Designing an antibody against a HicB-like antitoxin

The target was a bacterial protein with a HicB-like antitoxin domain. Its binding site spanned a strand surface rich in aromatic residues, nearby loops, and a helical face mixing hydrophobic and acidic side chains.

Target sequence: MADYSFTAVIEPDDDSFHAYVPALPGCHTFGDTIDEARANLIEAVELHIACLIEDGIEVPHEAGEPIVEKLHVLLPA

Starting antibody Fv, heavy-chain and light-chain variable domains: VH: EVQLVESGGGLVQPGGSLRLSCAASGFTRSSNEYHWVRQAPGKGLEWVASIFPPASEISYADSVKGRFTISADTSKNTAYLQMNSLRAEDTAVYYCARDKYIKEDKTMIPTIYYWGQGTLVTVSS VL: DIQMTQSPSSLSASVGDRVTITCRASQSILGYLAWYQQKPGSAPSLLIYSATSLASGVPSRFSGSRSGTDFTLTISSLQPEDFATYYCQQRDPLLHLTFGQGTKVEIK

Modelled complex:
């Protein structure tokens, strides 16, 4: 059993959310809610990895866990 | 109603440049993928370039890599194809196309579904 | 470096005939192969997605099938409006799209 871990990005897109995995180019989906987008992305990743394995293509690995932070910056008026 | 309208085609000399635009309207999602697909007179379809704007994922056919640049401005619902160093073999109708996300098993997958009517580019002395 | 080999390049058939068009991919992600119809003077339109799924509004005489990397479009009973050129199209994991060279169907 191989265990895979990927960073997922889910962002607002008008009245819905797009979702993708940076380490898996082309692995994109959407959902009407964040929860739906996440669930659809998990299934899309599973499909993508299965296809890579079936085609004999190496499944990418992330180099490590990214740190994502919101920076607050004040500029002089 | 969903619509894609290409513009910017025309006659240009070899070595010249053109910029194509694809105006999208009626879409409920502004960040879906854009594709440029061309068709030389009497020939088959040839994929040229694609962009998925949220991740800035861009790909090019080998025949245009280094000469063409695809870009998108999702706030204007518009994609562009900058074509430089044009050659006679670039003569074609250039279609803009976009994905629709369609149900496949437990997820939604991108499939090219929407097409414009095309814009003619002629590269000739 | 995906190659799509589509055959035949052209065919002539009578109304009511069963028509089969094949496409061989050197490599594919399952579920991304599509078939398009293009009539003269028009943009292509989607017929089949995910190798076997019929697009909305497409007549049921069209069907798609897959065996490994071999894909087939079948028109069970050819109609006069089916005069067109047909293309298979694949999207690979490197974001390249590839069209087959096309099959022109002519009605006798």
């Amino acid at each position: 059993m191989a265990d895979y871990s990927f960073t997922a990005v889910i962002e607002p897109d008008d009245d819905s959310f797009h979702a993708y995995v940076p380490a898996l180019p082309g692995c994109h989906t959407f959902g009407d809610t964040i929860d739906e987008a996440r669930a659809n992305l998990i299934e899309a990743v599973e499909l993508h990895i299965a296809c890579l394995i079936e085609d004999g293509i190496e499944v990418p690995h992330e180099a490590g866990e990214p740190i994502v932070e919101k920076l607050h910056v004040l500029l002089p008026a | 109603e969903v619509q894609l309208v290409e513009s910017g085609g025309g006659l240009v000399q070899p070595g010249g440049s053109l910029r194509l635009s694809c105006a999208a309207s009626g879409f409920t999602r502004s960040s879906n993928e854009y594709h440029w697909v061309r068709q030389a007179p009497g020939k088959g379809l040839e994929w040229v370039a694609s962009i998925f704007p949220p991740a800035s994922e861009i790909s090019y056919a080998d025949s245009v890599k280094g000469r063409f640049t695809i870009s998108a401005d999702t706030s204007k619902n518009t994609a562009y194809l900058q074509m430089n160093s044009l050659r006679a073999e670039d003569t074609a109708v250039y279609y803009c196309a976009r994905d629709k996300y369609i149900k496949e098993d437990k997820t939604m997958i991108p499939t090219i579904y929407y097409w414009g009517q095309g814009t003619l580019v002629t590269v000739s002395s | 470096d995906i190659q799509m080999t589509q055959s035949p390049s052209s065919l002539s058939a009578s109304v009511g005939d069963r028509v089969t068009i094949t496409c061989r991919a050197s490599q594919s992600i399952l579920g991304y192969l599509a078939w398009y119809q293009q009539k003269p003077g028009s943009a292509p339109s989607l017929l089949i997605y995910s190798a076997t799924s019929l697009a909305s509004g497409v007549p049921s005489r069209f069907s798609g099938s897959r065996s490994g990397t071999d894909f087939t479009l079948t028109i069970s009973s050819l109609q006069p409006e089916d005069f067109a050129t047909y293309y298979c199209q694949q999207r690979d994991p490197l974001l390249h799209l590839t069209f087959g060279q096309g099959t022109k169907v002519e009605i006798k």

Residues are numbered sequentially along each chain, not by an antibody convention. All structures and effects described here were model predictions, and none was tested experimentally.

At the start, heavy-chain loops covered target Asp13, His18, Tyr20, His28 and Phe30, while the light chain reached the helix around target Cys51. Each design was built on and compared with the best so far, called the reference.

With heavy-chain S56G and K106G plus light-chain L94G, binding was expected to be stronger than the starting design's. Only heavy-chain Lys106, in CDR-H3, had made steady contact, resting against target Glu43, which glycine only grazed. Heavy-chain Thr107 gained packing on target Leu47, while light-chain Gln27 left target Asp55. The glycines may have let the loops settle differently, though none could be credited alone. This design became the reference.

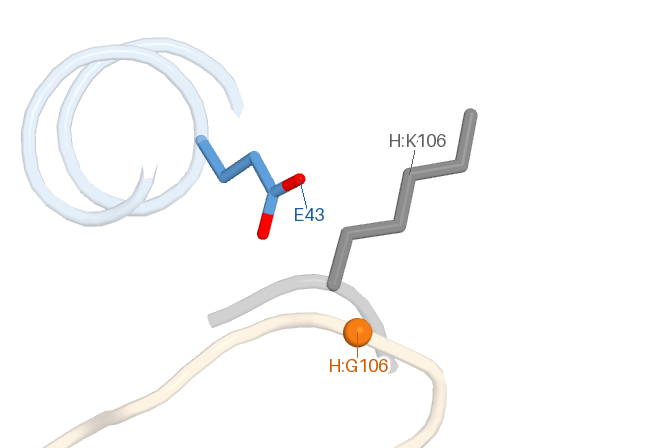
Heavy-chain K106G beside target Glu43, with the old side chain gray, the new one orange and target residues blue. Here and below, any dashes link polar atoms that lie close in one sampled model; the text counts only contacts that most of the models share.

Judged against the reference, heavy-chain S31D with F52W had a looser predicted hold. Ser31, in CDR-H1, had hydrogen-bonded to target Asp13 and His18, whereas aspartate put a like charge beside Asp13. In CDR-H2, tryptophan kept Phe52's packing on target Tyr20 and His28 and added His18, but heavy-chain Pro54 lost Tyr20. Repulsion or crowding may have outweighed a new salt bridge from heavy-chain Arg29 to Asp13.

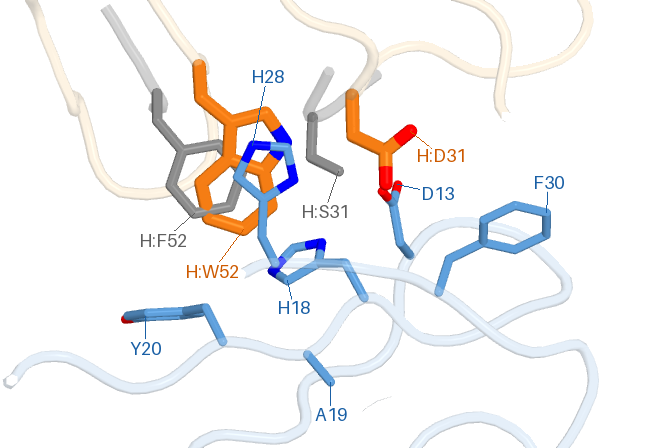
Heavy-chain F52W and S31D with target Asp13, His18, Tyr20 and His28.

Engineered into the reference, heavy-chain F52N with light-chain Y32K and L33A was predicted to loosen binding greatly. The mutations removed aromatic rings that had lain against target Tyr20 and His28 (Phe52) and Leu47 (Tyr32), a plausible cost. No reliable pose emerged, so the new contacts were unknown.

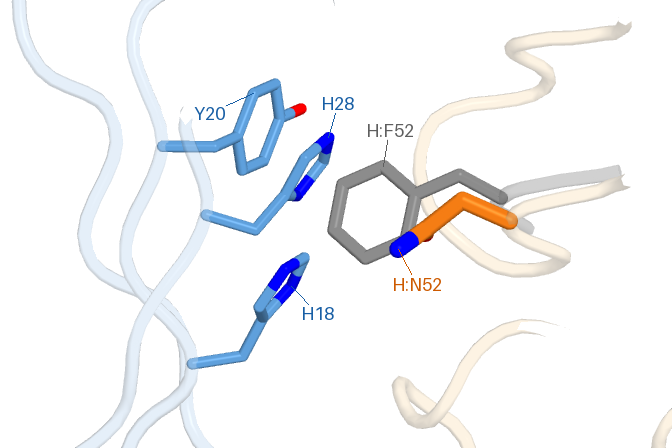
Heavy-chain F52N with target His18, Tyr20 and His28.

For heavy-chain S31G and F52Y, the prediction was that binding went up. Gly31 gave up serine's contacts with target His18 but hydrogen-bonded to target Asp13 through its backbone. Tyr52 preserved the ring packing on target Tyr20 and His28. A minimal residue and a phenylalanine-sized ring apparently suited this surface, and both were carried into the new reference.

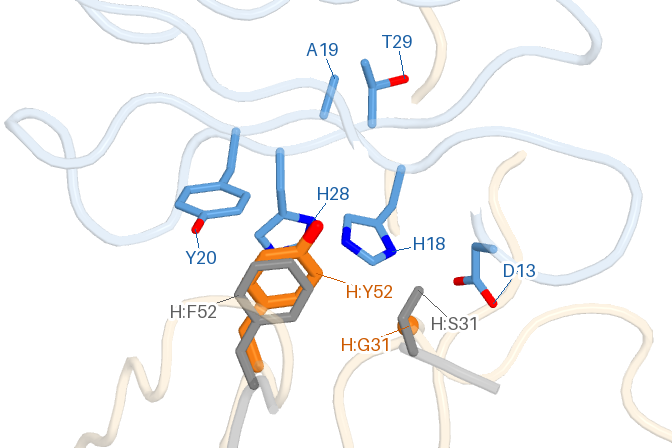
Heavy-chain F52Y and S31G with target Asp13, His18, Tyr20 and His28.

Heavy-chain R29E with light-chain L95H seemed to hurt predicted binding badly. Arg29 had lain across target Asp13 and Phe30, and glutamate kept only Phe30, perhaps because an acid suited Asp13 poorly. His95, replacing a leucine without steady contact, merely brushed target Asp55 and Ile57. New heavy-chain contacts with target His18 did not compensate.

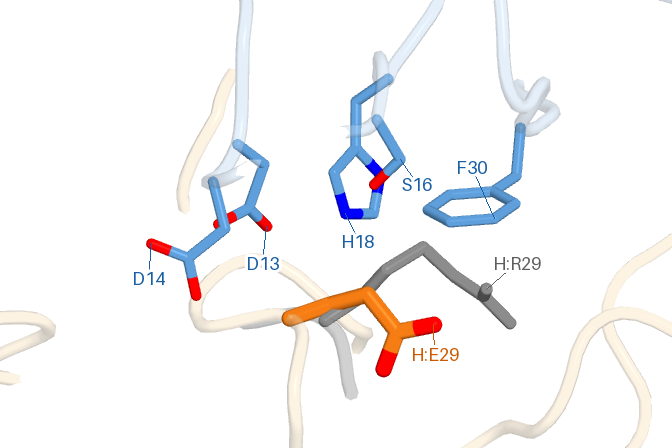
Heavy-chain R29E with target Asp13 and Phe30.

For heavy-chain E57I and G106D, expected binding was far weaker than the reference's. Glu57, in CDR-H2, had packed on target Pro25 and hydrogen-bonded to the backbone of Gly26. Isoleucine kept the packing, but a hydrocarbon side chain cannot make that bond. Asp106 also brought a like charge near target Glu43, so either mutation might have contributed.

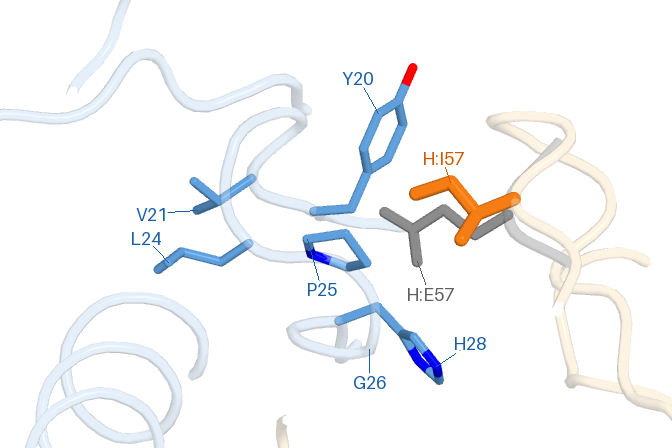
Heavy-chain E57I with target Pro25 and Gly26.

Beside the reference, heavy-chain Y52Q with light-chain S28Q and L95K had a much looser modelled grip. Gln52 kept target His28 but lost Tyr20, and Gln28, in CDR-L1, lost serine's hydrogen bond to target Glu54. Lys95 formed a salt bridge with target Asp55, yet the pose shifted and heavy-chain Glu33 left His28. The new charge pair apparently could not make up for the disturbed aromatic patch.

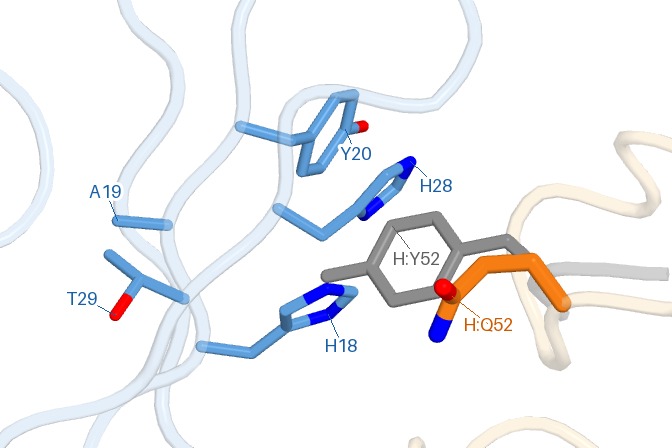
Heavy-chain Y52Q with target Tyr20 and His28.

Introducing heavy-chain P110R with light-chain Y32K and D92N was predicted to weaken binding. Arg110 kept proline's packing on target His28 and added hydrogen bonds to it and Gly26. However, Lys32 largely lost tyrosine's contact with target Leu47, and Asn92 only skimmed target Cys51. Losing hydrophobic cover or proline's rigidity may have cost more than the bonds returned.

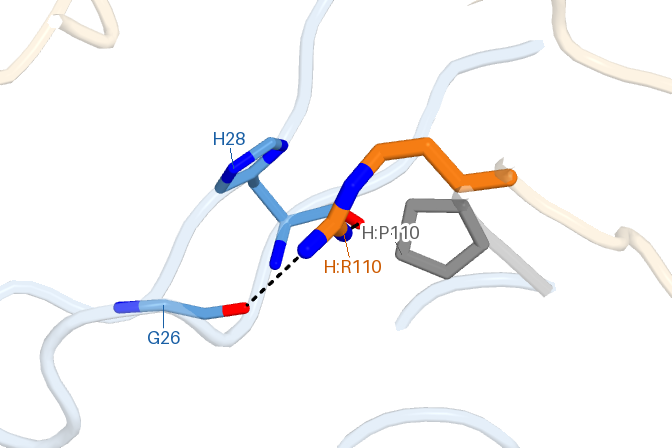
Heavy-chain P110R with target Gly26 and His28.

The forecast for heavy-chain G106D with light-chain L30I was that binding stayed about flat, so the reference stood. Isoleucine packed on target Cys51 as leucine had, and Asp106 again sat near target Glu43. Its tolerance here pointed to E57I as the likelier cause of the earlier drop.

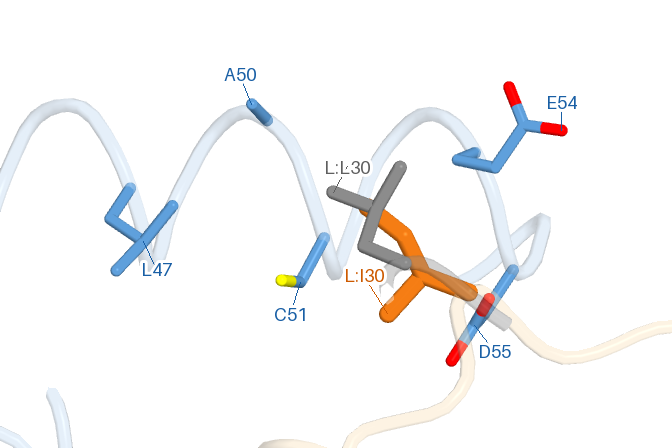
Light-chain L30I with target Leu47, Ala50 and Cys51.

Heavy-chain G31L with Y52L appeared very harmful to modelled binding. No dependable pose was found. Leucine may have crowded the place where Gly31 met target Asp13, and at position 52 it offered no flat ring for target Tyr20 and His28.

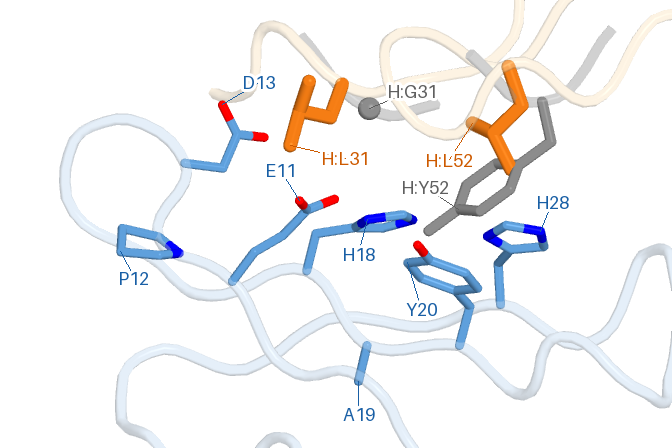
Heavy-chain G31L and Y52L with target Asp13, His18, Tyr20 and His28.

With heavy-chain S30G and E57D, binding was expected to be much weaker than the reference's. Glycine removed the hydroxyl that had bonded to target Asp13, and aspartate may have been too short to reach target Gly26 as glutamate had. The pose was too uncertain to check either idea.

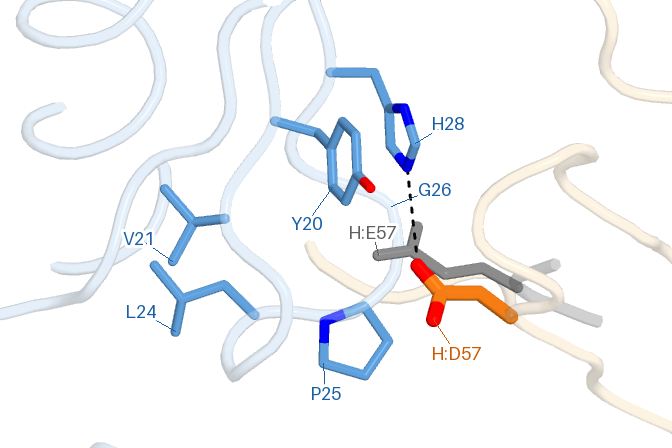
Heavy-chain E57D with target Pro25 and Gly26.

Judged against the reference, heavy-chain R29K with S30R had a predicted hold neither firmer nor looser, and was not kept. Lys29 still packed on target Phe30, though no longer on Asp13. Arg30 lost serine's side-chain bond to Asp13 but retained the backbone one, suggesting that the backbone bond mattered more.

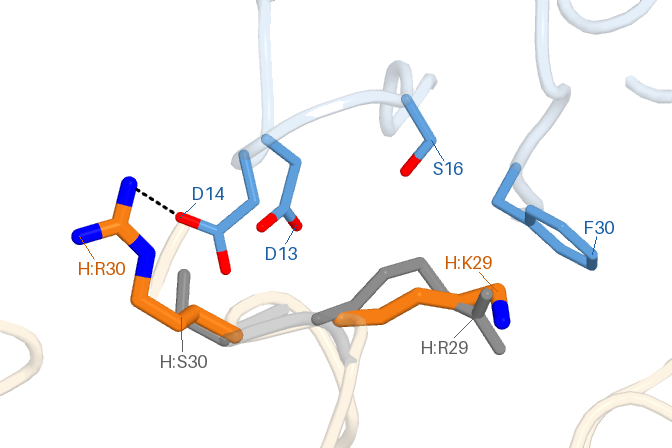
Heavy-chain R29K and S30R with target Asp13 and Phe30.

Built into the reference, heavy-chain G31Y with light-chain S28R was predicted to loosen binding sharply. Tyr31 packed on target Asp13 and His18 but lost glycine's backbone bond, while Arg28 traded a hydrogen bond with target Glu54 for a salt bridge. Both contacts looked attractive, but the larger residues may have displaced their loops.

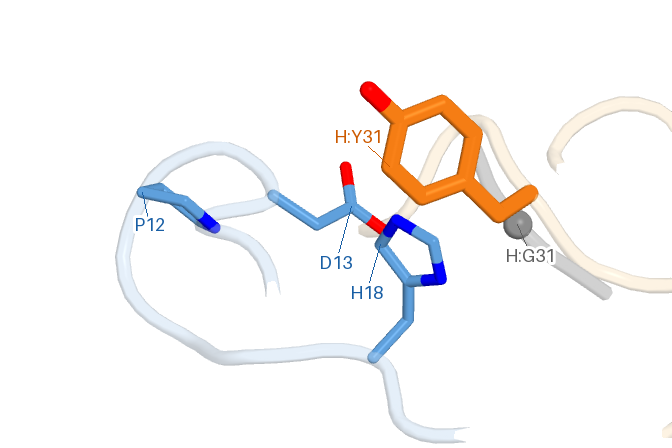
Heavy-chain G31Y with target Pro12, Asp13 and His18.

For heavy-chain I112T with light-chain I29S, predicted binding went up. Position 112 had no steady target contact either way, and position 29 went from brushing target Glu54 and Asp55 to brushing Cys51. The benefit was probably indirect: light-chain Ser28 gained a backbone bond to Asp55, and light-chain Leu30 gained packing on target Leu47. This design became the reference.

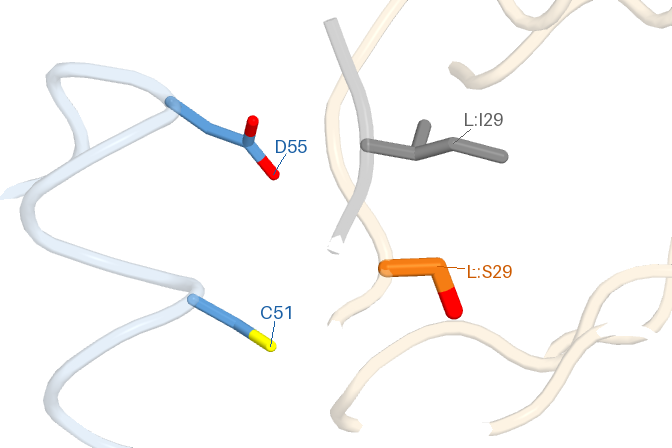
Light-chain I29S with target Cys51 and Asp55.

Heavy-chain T28L and T107D with light-chain L30V seemed to hurt predicted binding. Leu30 had covered target Leu47, Ala50 and Cys51, but the shorter valine made no steady contact, and light-chain Ser28 lost its bond to target Asp55. Asp107 added a like charge near target Glu43, while Leu28 lost threonine's faint contact with target Asp14. Poorer helix packing was one likely cost.

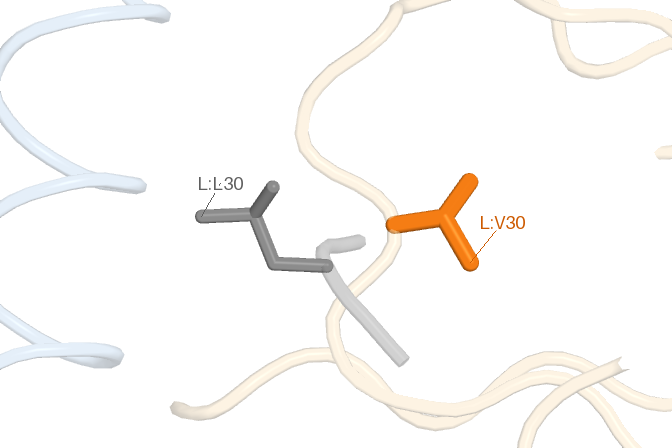
Light-chain L30V, with the old binder laid onto the new pose and no target residue close enough to draw.

For heavy-chain R29S and S30G, expected binding was weaker than the reference's. Ser29 hydrogen-bonded to target Ser16 but gave up arginine's packing on target Asp13 and Phe30. Gly30 lost serine's bonds to Asp13, including the backbone one. Shortening both residues probably loosened CDR-H1 from the strands.

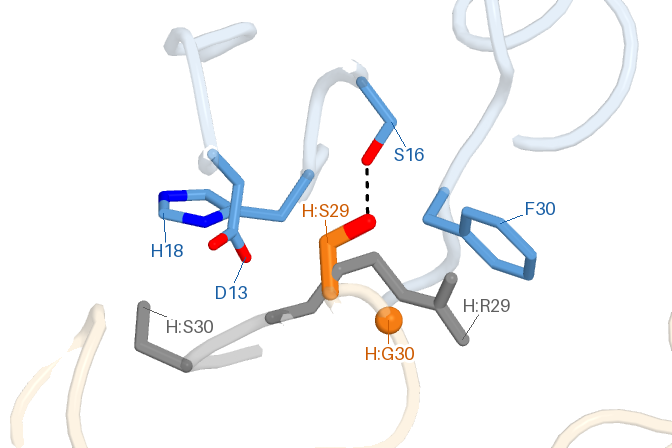
Heavy-chain R29S and S30G with target Asp13, Ser16 and Phe30.

Compared with the reference, heavy-chain P54S and A55Y with light-chain S28R had a far looser computed hold. Ser54 lost proline's packing on target His18 and Tyr20. Tyr55 reached beyond alanine's Tyr20 contact to target His28, while heavy-chain Glu33 lost His28 and Tyr52 lost Tyr20, suggesting crowding. Arg28 again formed a salt bridge with target Glu54, but lost the backbone bond to Asp55.

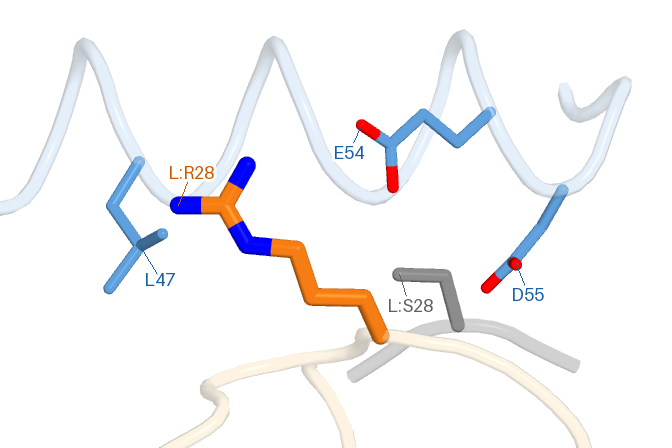
Light-chain S28R with target Leu47, Glu54 and Asp55.

Engineered into the reference, light-chain S28L with L30F was predicted to leave binding about unchanged. Leu28 packed on target Glu54 but lost serine's hydrogen bonds to it and Asp55. Phe30 kept leucine's helix contacts and extended them to Glu54, so packing may have offset the lost bonds. The reference stood.

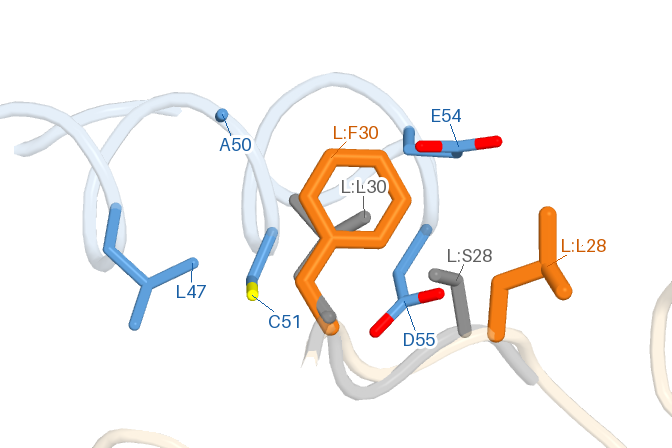
Light-chain L30F and S28L with target Leu47, Ala50, Cys51, Glu54 and Asp55.

The best design overall carried heavy-chain S31G, F52Y, S56G, K106G and I112T with light-chain I29S and L94G. It was predicted to bind far better than the start, with a confidently modelled interface in which light-chain Gly94 made a backbone bond to target Pro25.

Final sequence: VH: EVQLVESGGGLVQPGGSLRLSCAASGFTRSGNEYHWVRQAPGKGLEWVASIYPPAGEISYADSVKGRFTISADTSKNTAYLQMNSLRAEDTAVYYCARDKYIKEDGTMIPTTYYWGQGTLVTVSS VL: DIQMTQSPSSLSASVGDRVTITCRASQSSLGYLAWYQQKPGSAPSLLIYSATSLASGVPSRFSGSRSGTDFTLTISSLQPEDFATYYCQQRDPGLHLTFGQGTKVEIK

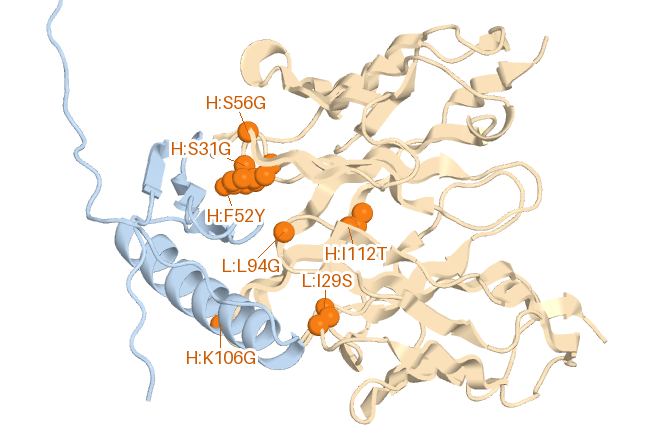
The final complex, with the target pale blue, the binder pale orange and side chains that differ from the start as orange spheres.

Because mutations came in groups, the preferences at single positions remained inferences. On the heavy chain, the predictions favored tyrosine or phenylalanine at 52 against target Tyr20 and His28, supported by compact Pro54 and Ala55, with Glu33 and Tyr101 also meeting His28. Near target Asp13 and Phe30, they favored a long basic residue at 29, an intact backbone bond at 30 and glycine at 31. Glu57 supplied the reach and polarity for target Gly26.

On the light chain, they favored leucine, isoleucine or phenylalanine at 30 by target Cys51, Tyr32 on target Leu47, and serine at 28 and 29 near the helix's acidic end. They argued against acids beside target Asp13, bulk at heavy-chain 31 or 55, and nonaromatic residues at heavy-chain 52. They also cautioned against adding a salt bridge at the expense of existing packing and backbone bonds.